Designing a minibinder against a bacterial IS200-like transposase

The target was a bacterial transposase IS200-like domain-containing protein, or one domain of it: MPQSLAKVYLHIVFSTKNRVPVIPEEFRPKAQAYFIQVGASLGSFTEVIFMMPDHINWLCALPRTITIADLVKNIKISSSIKYKELIHHNFEWQKGYGAFSVSQSKLEIVKKYIQNQPEHHRKIDFQTEYRRFLEEYQTEYDEKYVWD

The starting binder was a 68-residue miniprotein: DDEDEEDIEDMLPLMLPILREMGLLNDDEVPFVVGDDDGNTLTVFASEDDNGRIRFRRRRRRRRRRRR

Here is the predicted structure of the unmutated complex.
Amino acid sequence: MPQSLAKVYLHIVFSTKNRVPVIPEEFRPKAQAYFIQVGASLGSFTEVIFMMPDHINWLCALPRTITIADLVKNIKISSSIKYKELIHHNFEWQKGYGAFSVSQSKLEIVKKYIQNQPEHHRKIDFQTEYRRFLEEYQTEYDEKYVWD
Amino acid sequence: DDEDEEDIEDMLPLMLPILREMGLLNDDEVPFVVGDDDGNTLTVFASEDDNGRIRFRRRRRRRRRRRR
Repeated sequence: MPQSLAKVYLHIVFSTKNRVPVIPEEFRPKAQAYFIQVGASLGSFTEVIFMMPDHINWLCALPRTITIADLVKNIKISSSIKYKELIHHNFEWQKGYGAFSVSQSKLEIVKKYIQNQPEHHRKIDFQTEYRRFLEEYQTEYDEKYVWD
Repeated sequence: DDEDEEDIEDMLPLMLPILREMGLLNDDEVPFVVGDDDGNTLTVFASEDDNGRIRFRRRRRRRRRRRR
């Protein structure tokens, strides 16, 4: 196989539907192993993954053969089927996802963030943290043109 | 439109801690993607203003022109 001069890394994030905390810790090793395996079958090598009870942080390499949207769509379909069987028949991912490009130079920082998720979650839940951040942000829209 | 704002708002609780804790908002706008399950994606640009507030913009449009 030809070696790439550069890899495109993605930090992909999405939650369970309505952020319900339905992923129990006892299933995490098997659930993560399955997710990694499906990612690999799509050509996406996993750098690190951590499944919190209500969301996932997935750091992976973008395969050259599919888009981000196709990668996430396929991983959600396969994992949803498996997790309904493994965890709970009502298991469901949220609609949508978020993703950051991760440069090679930032890879270790992102890995540490993901690996520290259990300690972070234990101290501060996401909804409380979100509310704190929203109090300090603004949304800016450039509304001069809508269509060309 | 309304769907784009809802998609962004649904993702903010997951994305904000990443933006803050990683220090990704130094001097530049940080792009990230919000995607739906139908293959549609939206690029969102996050930045930090002089007051330390995080600002979000969707696709860049024409800005107000300076007059001379």

All structures and binding outcomes here come from computation, and none was measured. Mutations always refer to the binder.

In the starting model, the binder's first helix lay across a largely hydrophobic target surface that included Val13, Phe100, Tyr113, Tyr130, Phe133 and Tyr137. Its first strand paired with the target strand carrying Tyr97 and Ala99, and its third strand reached the target's Glu136, Tyr137 and Tyr141.

1. p.Gly39Pro changed a second-strand residue that grazed the target's Ala69. The variant ranked far worse than the starting design, and no reliable pose emerged. Proline restricts the backbone and lacks an amide hydrogen, so it may have distorted the strand.

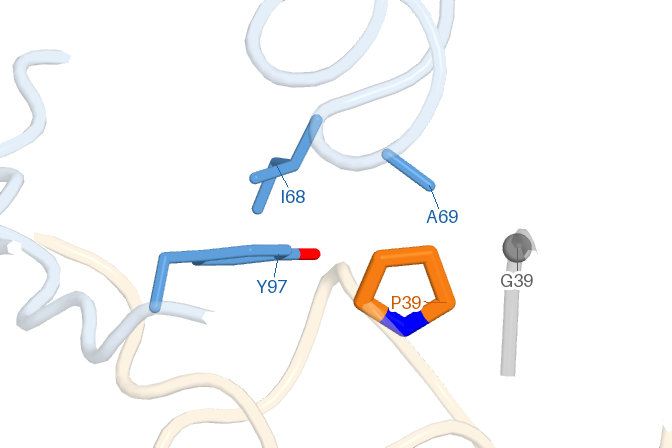
p.Gly39Pro overlaid on the starting pose near target Ala69, with the old residue gray, the new one orange and target residues blue. These views use one predicted model apiece and draw its polar contacts as dashes; only those that persist from model to model count as bonds in the text.

2. p.Leu14Gln + p.Leu19Glu + p.Arg64Met altered two helix positions and the tail. Leu14 had packed against the target's Val13, Phe14, Ser15 and His55, and Leu19 against its Phe100; Arg64 had no lasting contact. Predicted binding was much weaker, with no dependable placement. Putting polar groups on the hydrophobic face was the likely cost, though no mutation was tested alone.

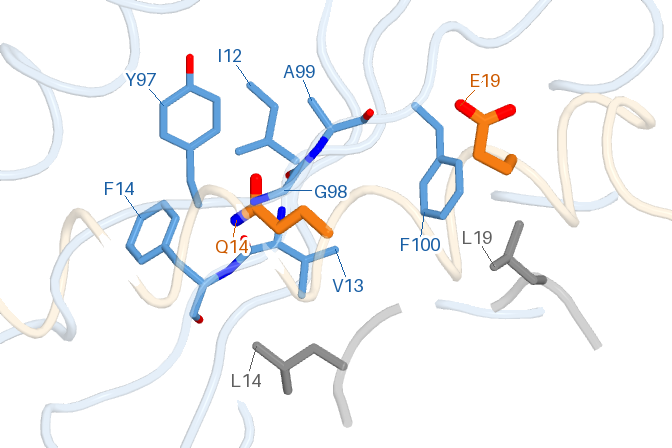
p.Leu14Gln and p.Leu19Glu overlaid on the starting pose near target Val13, Phe14 and Phe100.

3. In p.Leu12Met + p.Gly35Glu + p.Arg65Tyr, the old Leu12 had touched the target's Tyr137, Gly35 had made a backbone hydrogen bond with its Tyr97, and Arg65 had no stable partner. The combination was predicted to be strongly deleterious, and its pose was uncertain. A charge beside the paired strands may have been unfavorable, but the other mutations could also have contributed.

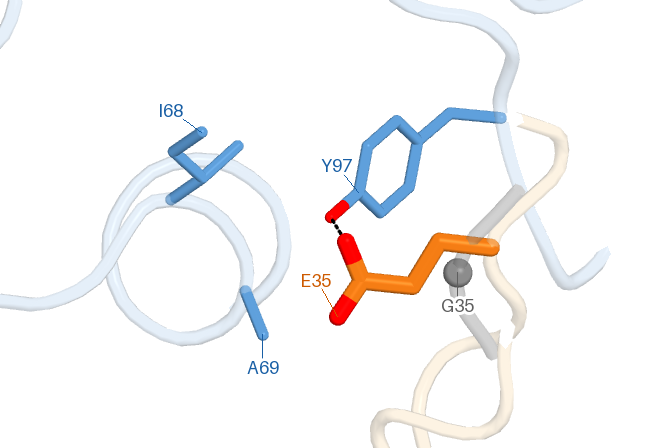
p.Gly35Glu near target Ile68, Ala69 and Tyr97.

4. p.Pro13Asn replaced a helix residue resting on the target's Tyr130. It was expected to reduce affinity. Asn13 found no steady partner, the pose shifted, and binder Leu12 and Ile18 lost contact with target Tyr137 and Phe100, respectively. Proline's nonpolar ring probably suited this aromatic patch better than an amide.

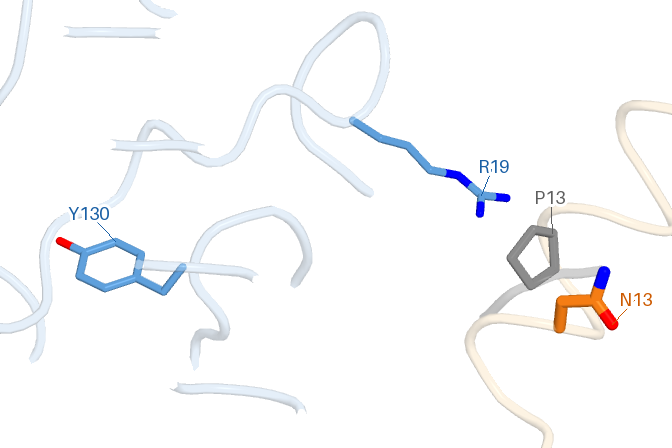
p.Pro13Asn near target Arg19 and Tyr130.

5. p.Leu16Asn + p.Phe56Leu + p.Arg63His changed residues that had packed on the target's Phe133 (Leu16) and Tyr137 (Phe56), plus a free tail residue. The modelled interaction became much weaker, and the binder could not be placed reliably. Reduced hydrophobic coverage of those rings was a plausible shared cause.

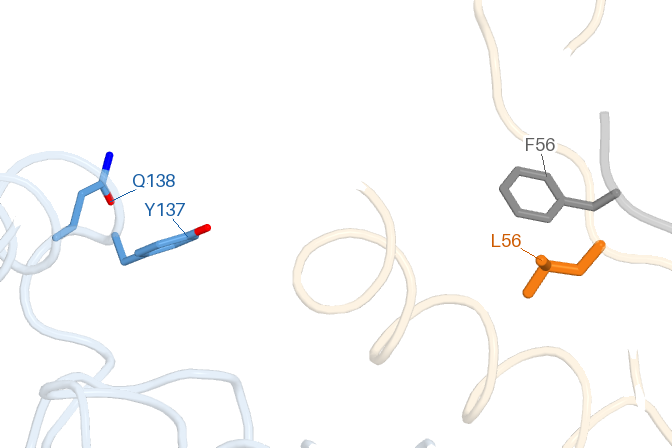
p.Phe56Leu near target Tyr137 and Gln138.

6. With p.Arg20Lys + p.Val33Asn + p.Asp36Glu, the main contact involved was Val33's backbone hydrogen bond to the target's Ala99. Asp36 had only brushed target Gly96 and Tyr97, and Arg20 had no persistent contact. This variant ranked far worse and gave no trustworthy pose. Asparagine favors strands less than valine does, which may have loosened the pairing, although its effect was not isolated.

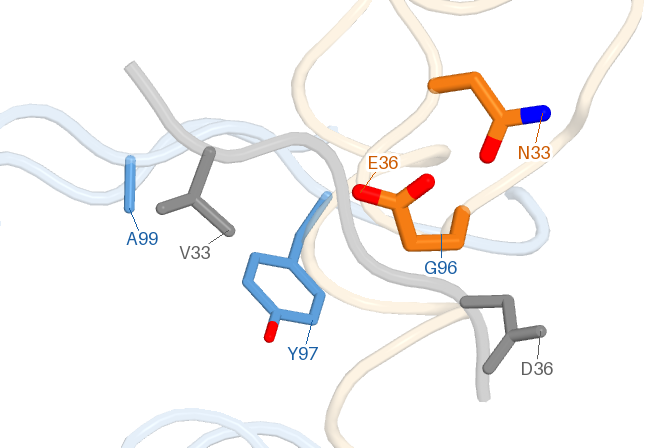
p.Val33Asn and p.Asp36Glu overlaid on the starting pose near target Gly96, Tyr97 and Ala99.

7. p.Glu21Gln removed the charge from a helix residue lying against the target's Tyr113. The variant was predicted to bind more weakly. Gln21 kept that contact, but the pose moved: binder Met22 gained target Phe100, while binder Leu14 and Asp37 lost target Phe14 and Lys95, respectively. The contacts did not explain why so small a change mattered.

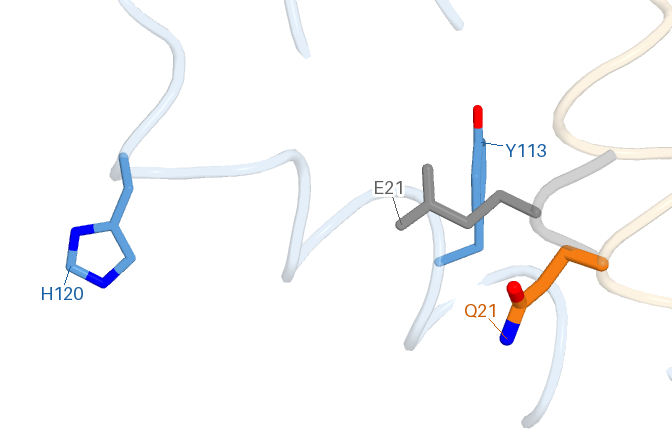
p.Glu21Gln near target Tyr113 and His120.

8. p.Leu12Ile + p.Leu16Ile + p.Val34Ser altered the leucines touching the target's Tyr137 and Phe133 and a valine skimming its Tyr97. A large reduction in affinity was expected, and no convincing pose formed. Isoleucine branches nearer the backbone than leucine, and serine favors strands less than valine, so either packing or strand stability may have suffered.

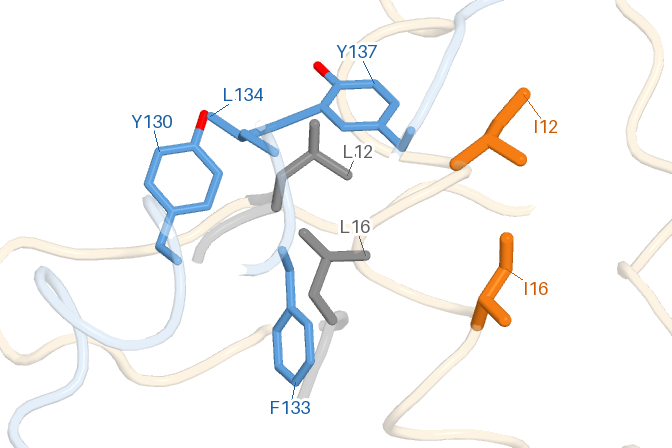
p.Leu12Ile and p.Leu16Ile overlaid on the starting pose near target Tyr130, Phe133, Leu134 and Tyr137.

9. Before p.Ile18Leu + p.Phe56Thr + p.Arg63Asn, Ile18 sat among the target's His11, Phe100 and Tyr113, Phe56 met its Tyr137, and Arg63 had no regular partner. The set was predicted to be highly deleterious, leaving the pose unresolved. As in variant 5, the ring at binder position 56 was lost, which suggested, without proving, that it mattered.

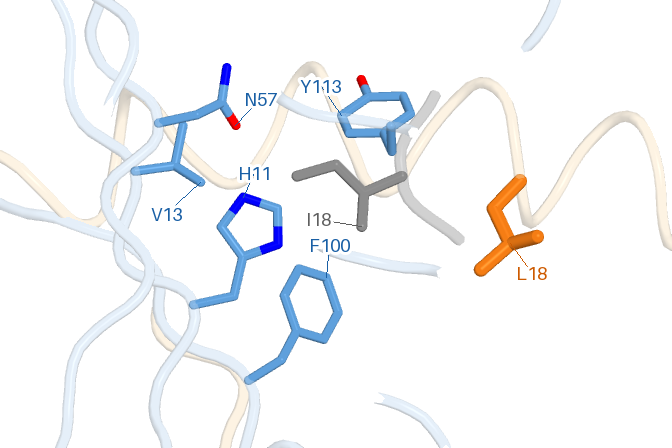
p.Ile18Leu overlaid on the starting pose near target His11, Val13, Phe100 and Tyr113.

10. p.Phe32Tyr added a hydroxyl to a first-strand ring that packed on the target's Phe100. Modelled binding weakened sharply, with no secure pose. The hydroxyl may have been crowded or buried without a hydrogen-bond partner.

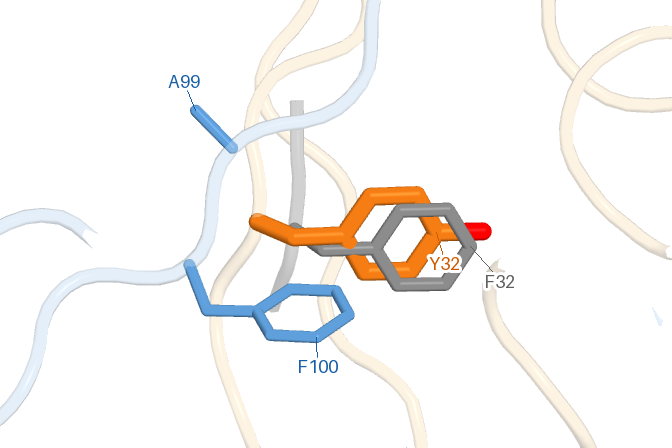
p.Phe32Tyr near target Ala99 and Phe100.

11. p.Asp1Lys + p.Asp28Gly + p.Arg55Gln changed two loop residues without steady contacts and an arginine at the edge of the target's Glu140. The variant ranked better than the start and became the best design so far, with all three mutations carried forward. Lys1 lightly touched target Tyr141, Gln55 grazed target Val146, and Gly28 remained free. Binder Glu21 also gained a hydrogen bond to target Tyr113. These modest changes did not single out a cause.

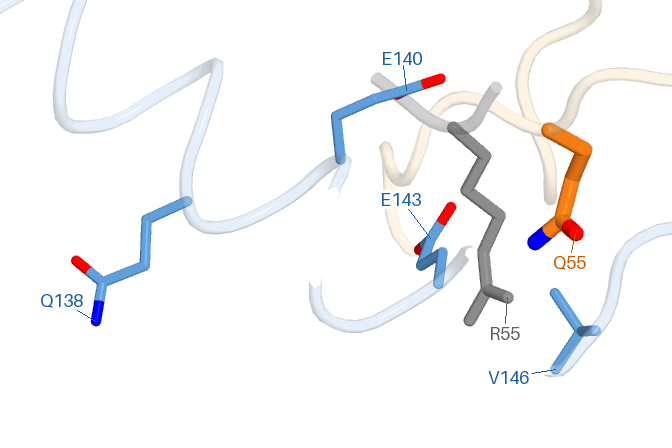
p.Arg55Gln near target Gln138, Glu140, Glu143 and Val146.

12. p.Asn40Asp put a charge on a second-strand residue with no lasting target contact. It was predicted to bind far more weakly than the best design so far. Asp40 made no steady contact either, and binder Leu14 gained target Arg19, so the contacts left the loss unexplained. Repulsion from the binder's own Asp36, Asp37 and Asp38 was one possibility.

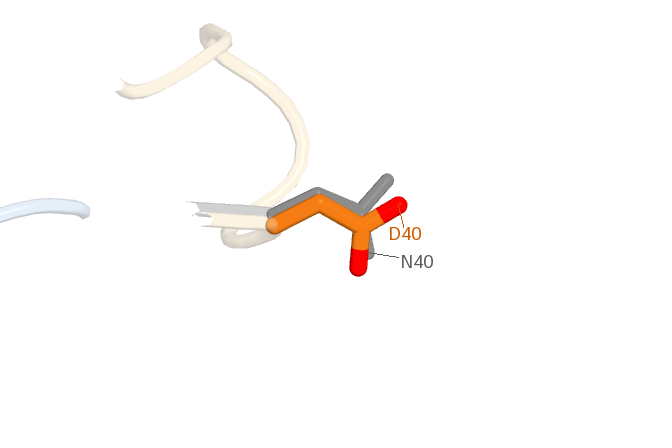
p.Asn40Asp, with no target residue close enough to be drawn.

13. p.Pro17Phe replaced a helix proline that, in the best design so far, only skimmed the target's Tyr113. The mutation was expected to enhance affinity and was carried forward. Phe17 packed against target Phe126, Glu129, Tyr130 and Phe133, probably filling an aromatic pocket while also relieving a helix kink. The pose shifted: binder Asp7, Met11 and Pro13 gained target Lys95, Phe14 and Leu134, respectively, while binder Leu14 lost target Phe14 and Ser15, and Ile18 lost target His11.

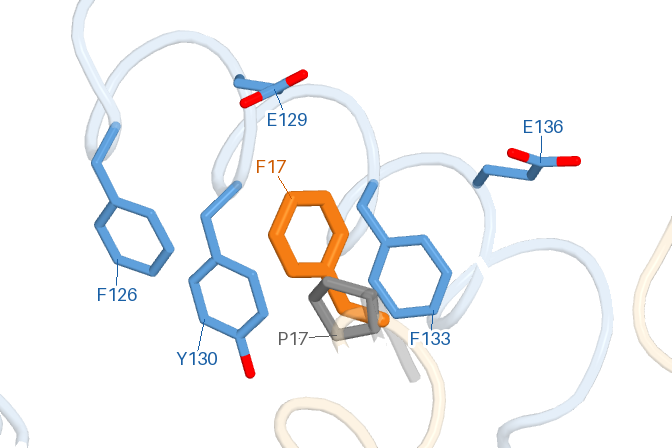
p.Pro17Phe near target Phe126, Glu129, Tyr130, Phe133 and Glu136.

14. p.Gly35Val added a side chain where the binder backbone bonded to the target's Tyr97. It was predicted to be neutral and was not kept. Val35 preserved the bond and packed on Tyr97. Binder Asp37 gained target Lys95 but lost its salt bridge to target Lys76, and binder Met11 lost target Phe14. Gains and losses apparently balanced, and glycine was not essential here.

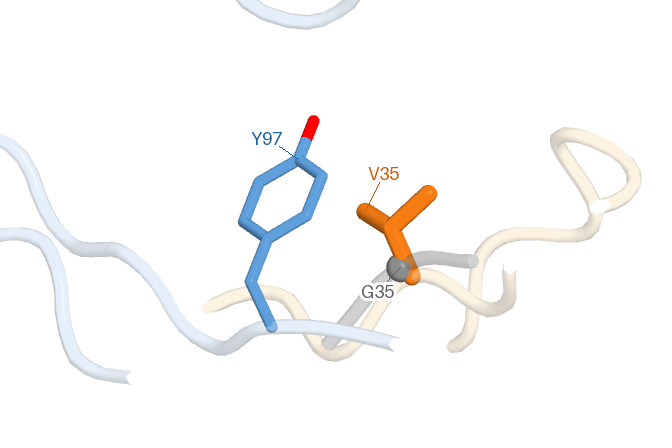
p.Gly35Val beside target Tyr97.

15. p.Glu21His changed a residue that packed on the target's Tyr113 and now sat near the like-charged target Glu129. The variant ranked about the same and was not adopted. His21 retained the packing and hydrogen-bonded to Glu129. This seemingly better match brought no net gain, so, as in variant 7, removing the charge did not help.

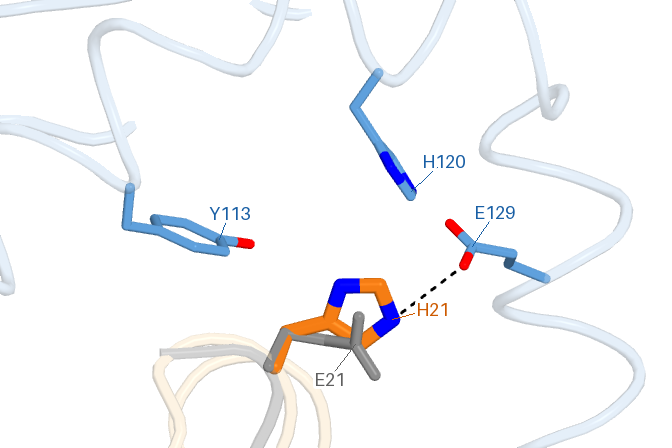
p.Glu21His near target Tyr113, His120 and Glu129.

16. p.Arg58Gln shortened a third-strand residue that hydrogen-bonded to the target's Tyr145 and packed on both Tyr145 and Val146. Predicted affinity was essentially unchanged, and the arginine stayed. Gln58 only brushed Tyr145, and binder Ile54 lost its backbone hydrogen bond to target Tyr141. These outlying contacts seemed to contribute little.

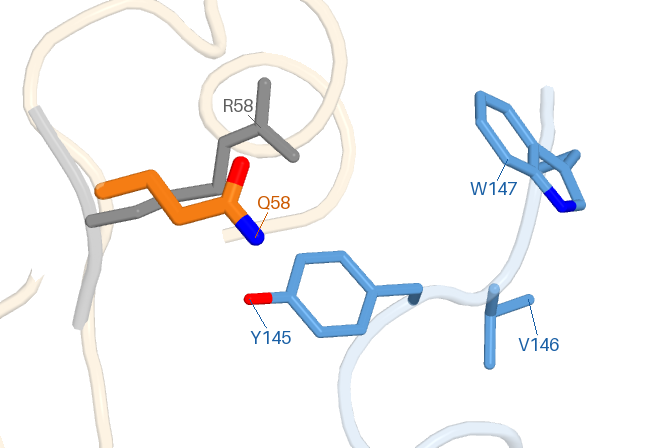
p.Arg58Gln near target Tyr145, Val146 and Trp147.

17. p.Leu12Tyr + p.Met15Ser + p.Arg57Leu altered three contacting residues. Leu12 had touched the target's Tyr145, Met15 its Val13, Gly98, Ala99 and Phe100, and Arg57 its Trp147. The modelled interaction became far weaker. Tyr12 moved to target Tyr137, Ser15 kept only Phe100, and Leu57 had no steady contact. Binder Glu21 regained its hydrogen bond to target Tyr113, but binder Leu24, Ile54 and Phe56 each lost a contact. A cavity left by methionine was a likely contributor, though not separately tested.

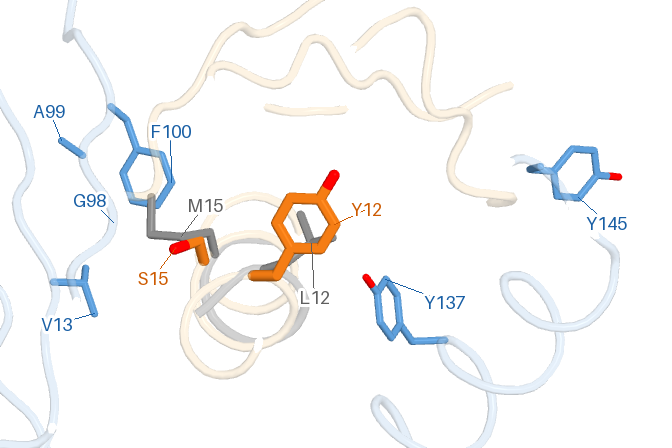
p.Met15Ser and p.Leu12Tyr near target Val13, Gly98, Ala99, Phe100, Tyr137 and Tyr145.

The best design overall was variant 13, carrying p.Asp1Lys + p.Pro17Phe + p.Asp28Gly + p.Arg55Gln. It ranked far better than the start, and its interface was predicted with confidence: KDEDEEDIEDMLPLMLFILREMGLLNDGEVPFVVGDDDGNTLTVFASEDDNGRIQFRRRRRRRRRRRR

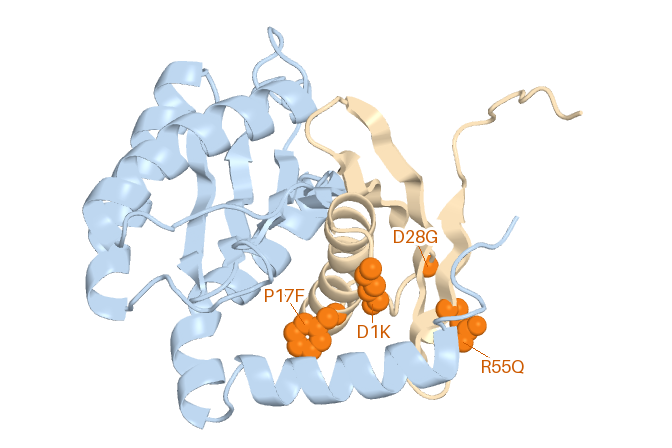
The final complex, with the target pale blue, the binder pale orange and side chains differing from the start shown as orange spheres.

For this target, the predictions favored a hydrophobic helix face. Binder Leu14, Met15, Ile18, Leu19 and Met22 covered the target surface around Val13, Phe100 and Tyr113, while Pro13 and Leu16 met target Tyr137. The clearest single gain came from an aromatic ring at binder position 17, against target Phe126, Tyr130 and Phe133.

The favored designs also paired the backbone at binder positions 33 and 35 with target Ala99 and Tyr97, and kept phenylalanine at 32 against target Phe100 and at 56 against target Tyr137, Tyr141 and Tyr145. Salt bridges joined binder Arg20, Asp37 and Arg53 to target Glu136, Lys76 and Glu140, though none was tested by a single mutation. Binder Val35, His21 and Gln58 were tolerated.

Taken singly, binder Asn13, Gln21, Tyr32, Pro39 and Asp40 were all disfavored. Combined mutations also argued, less directly, against making the helix's contact face polar or shrinking binder Met15 or Phe56.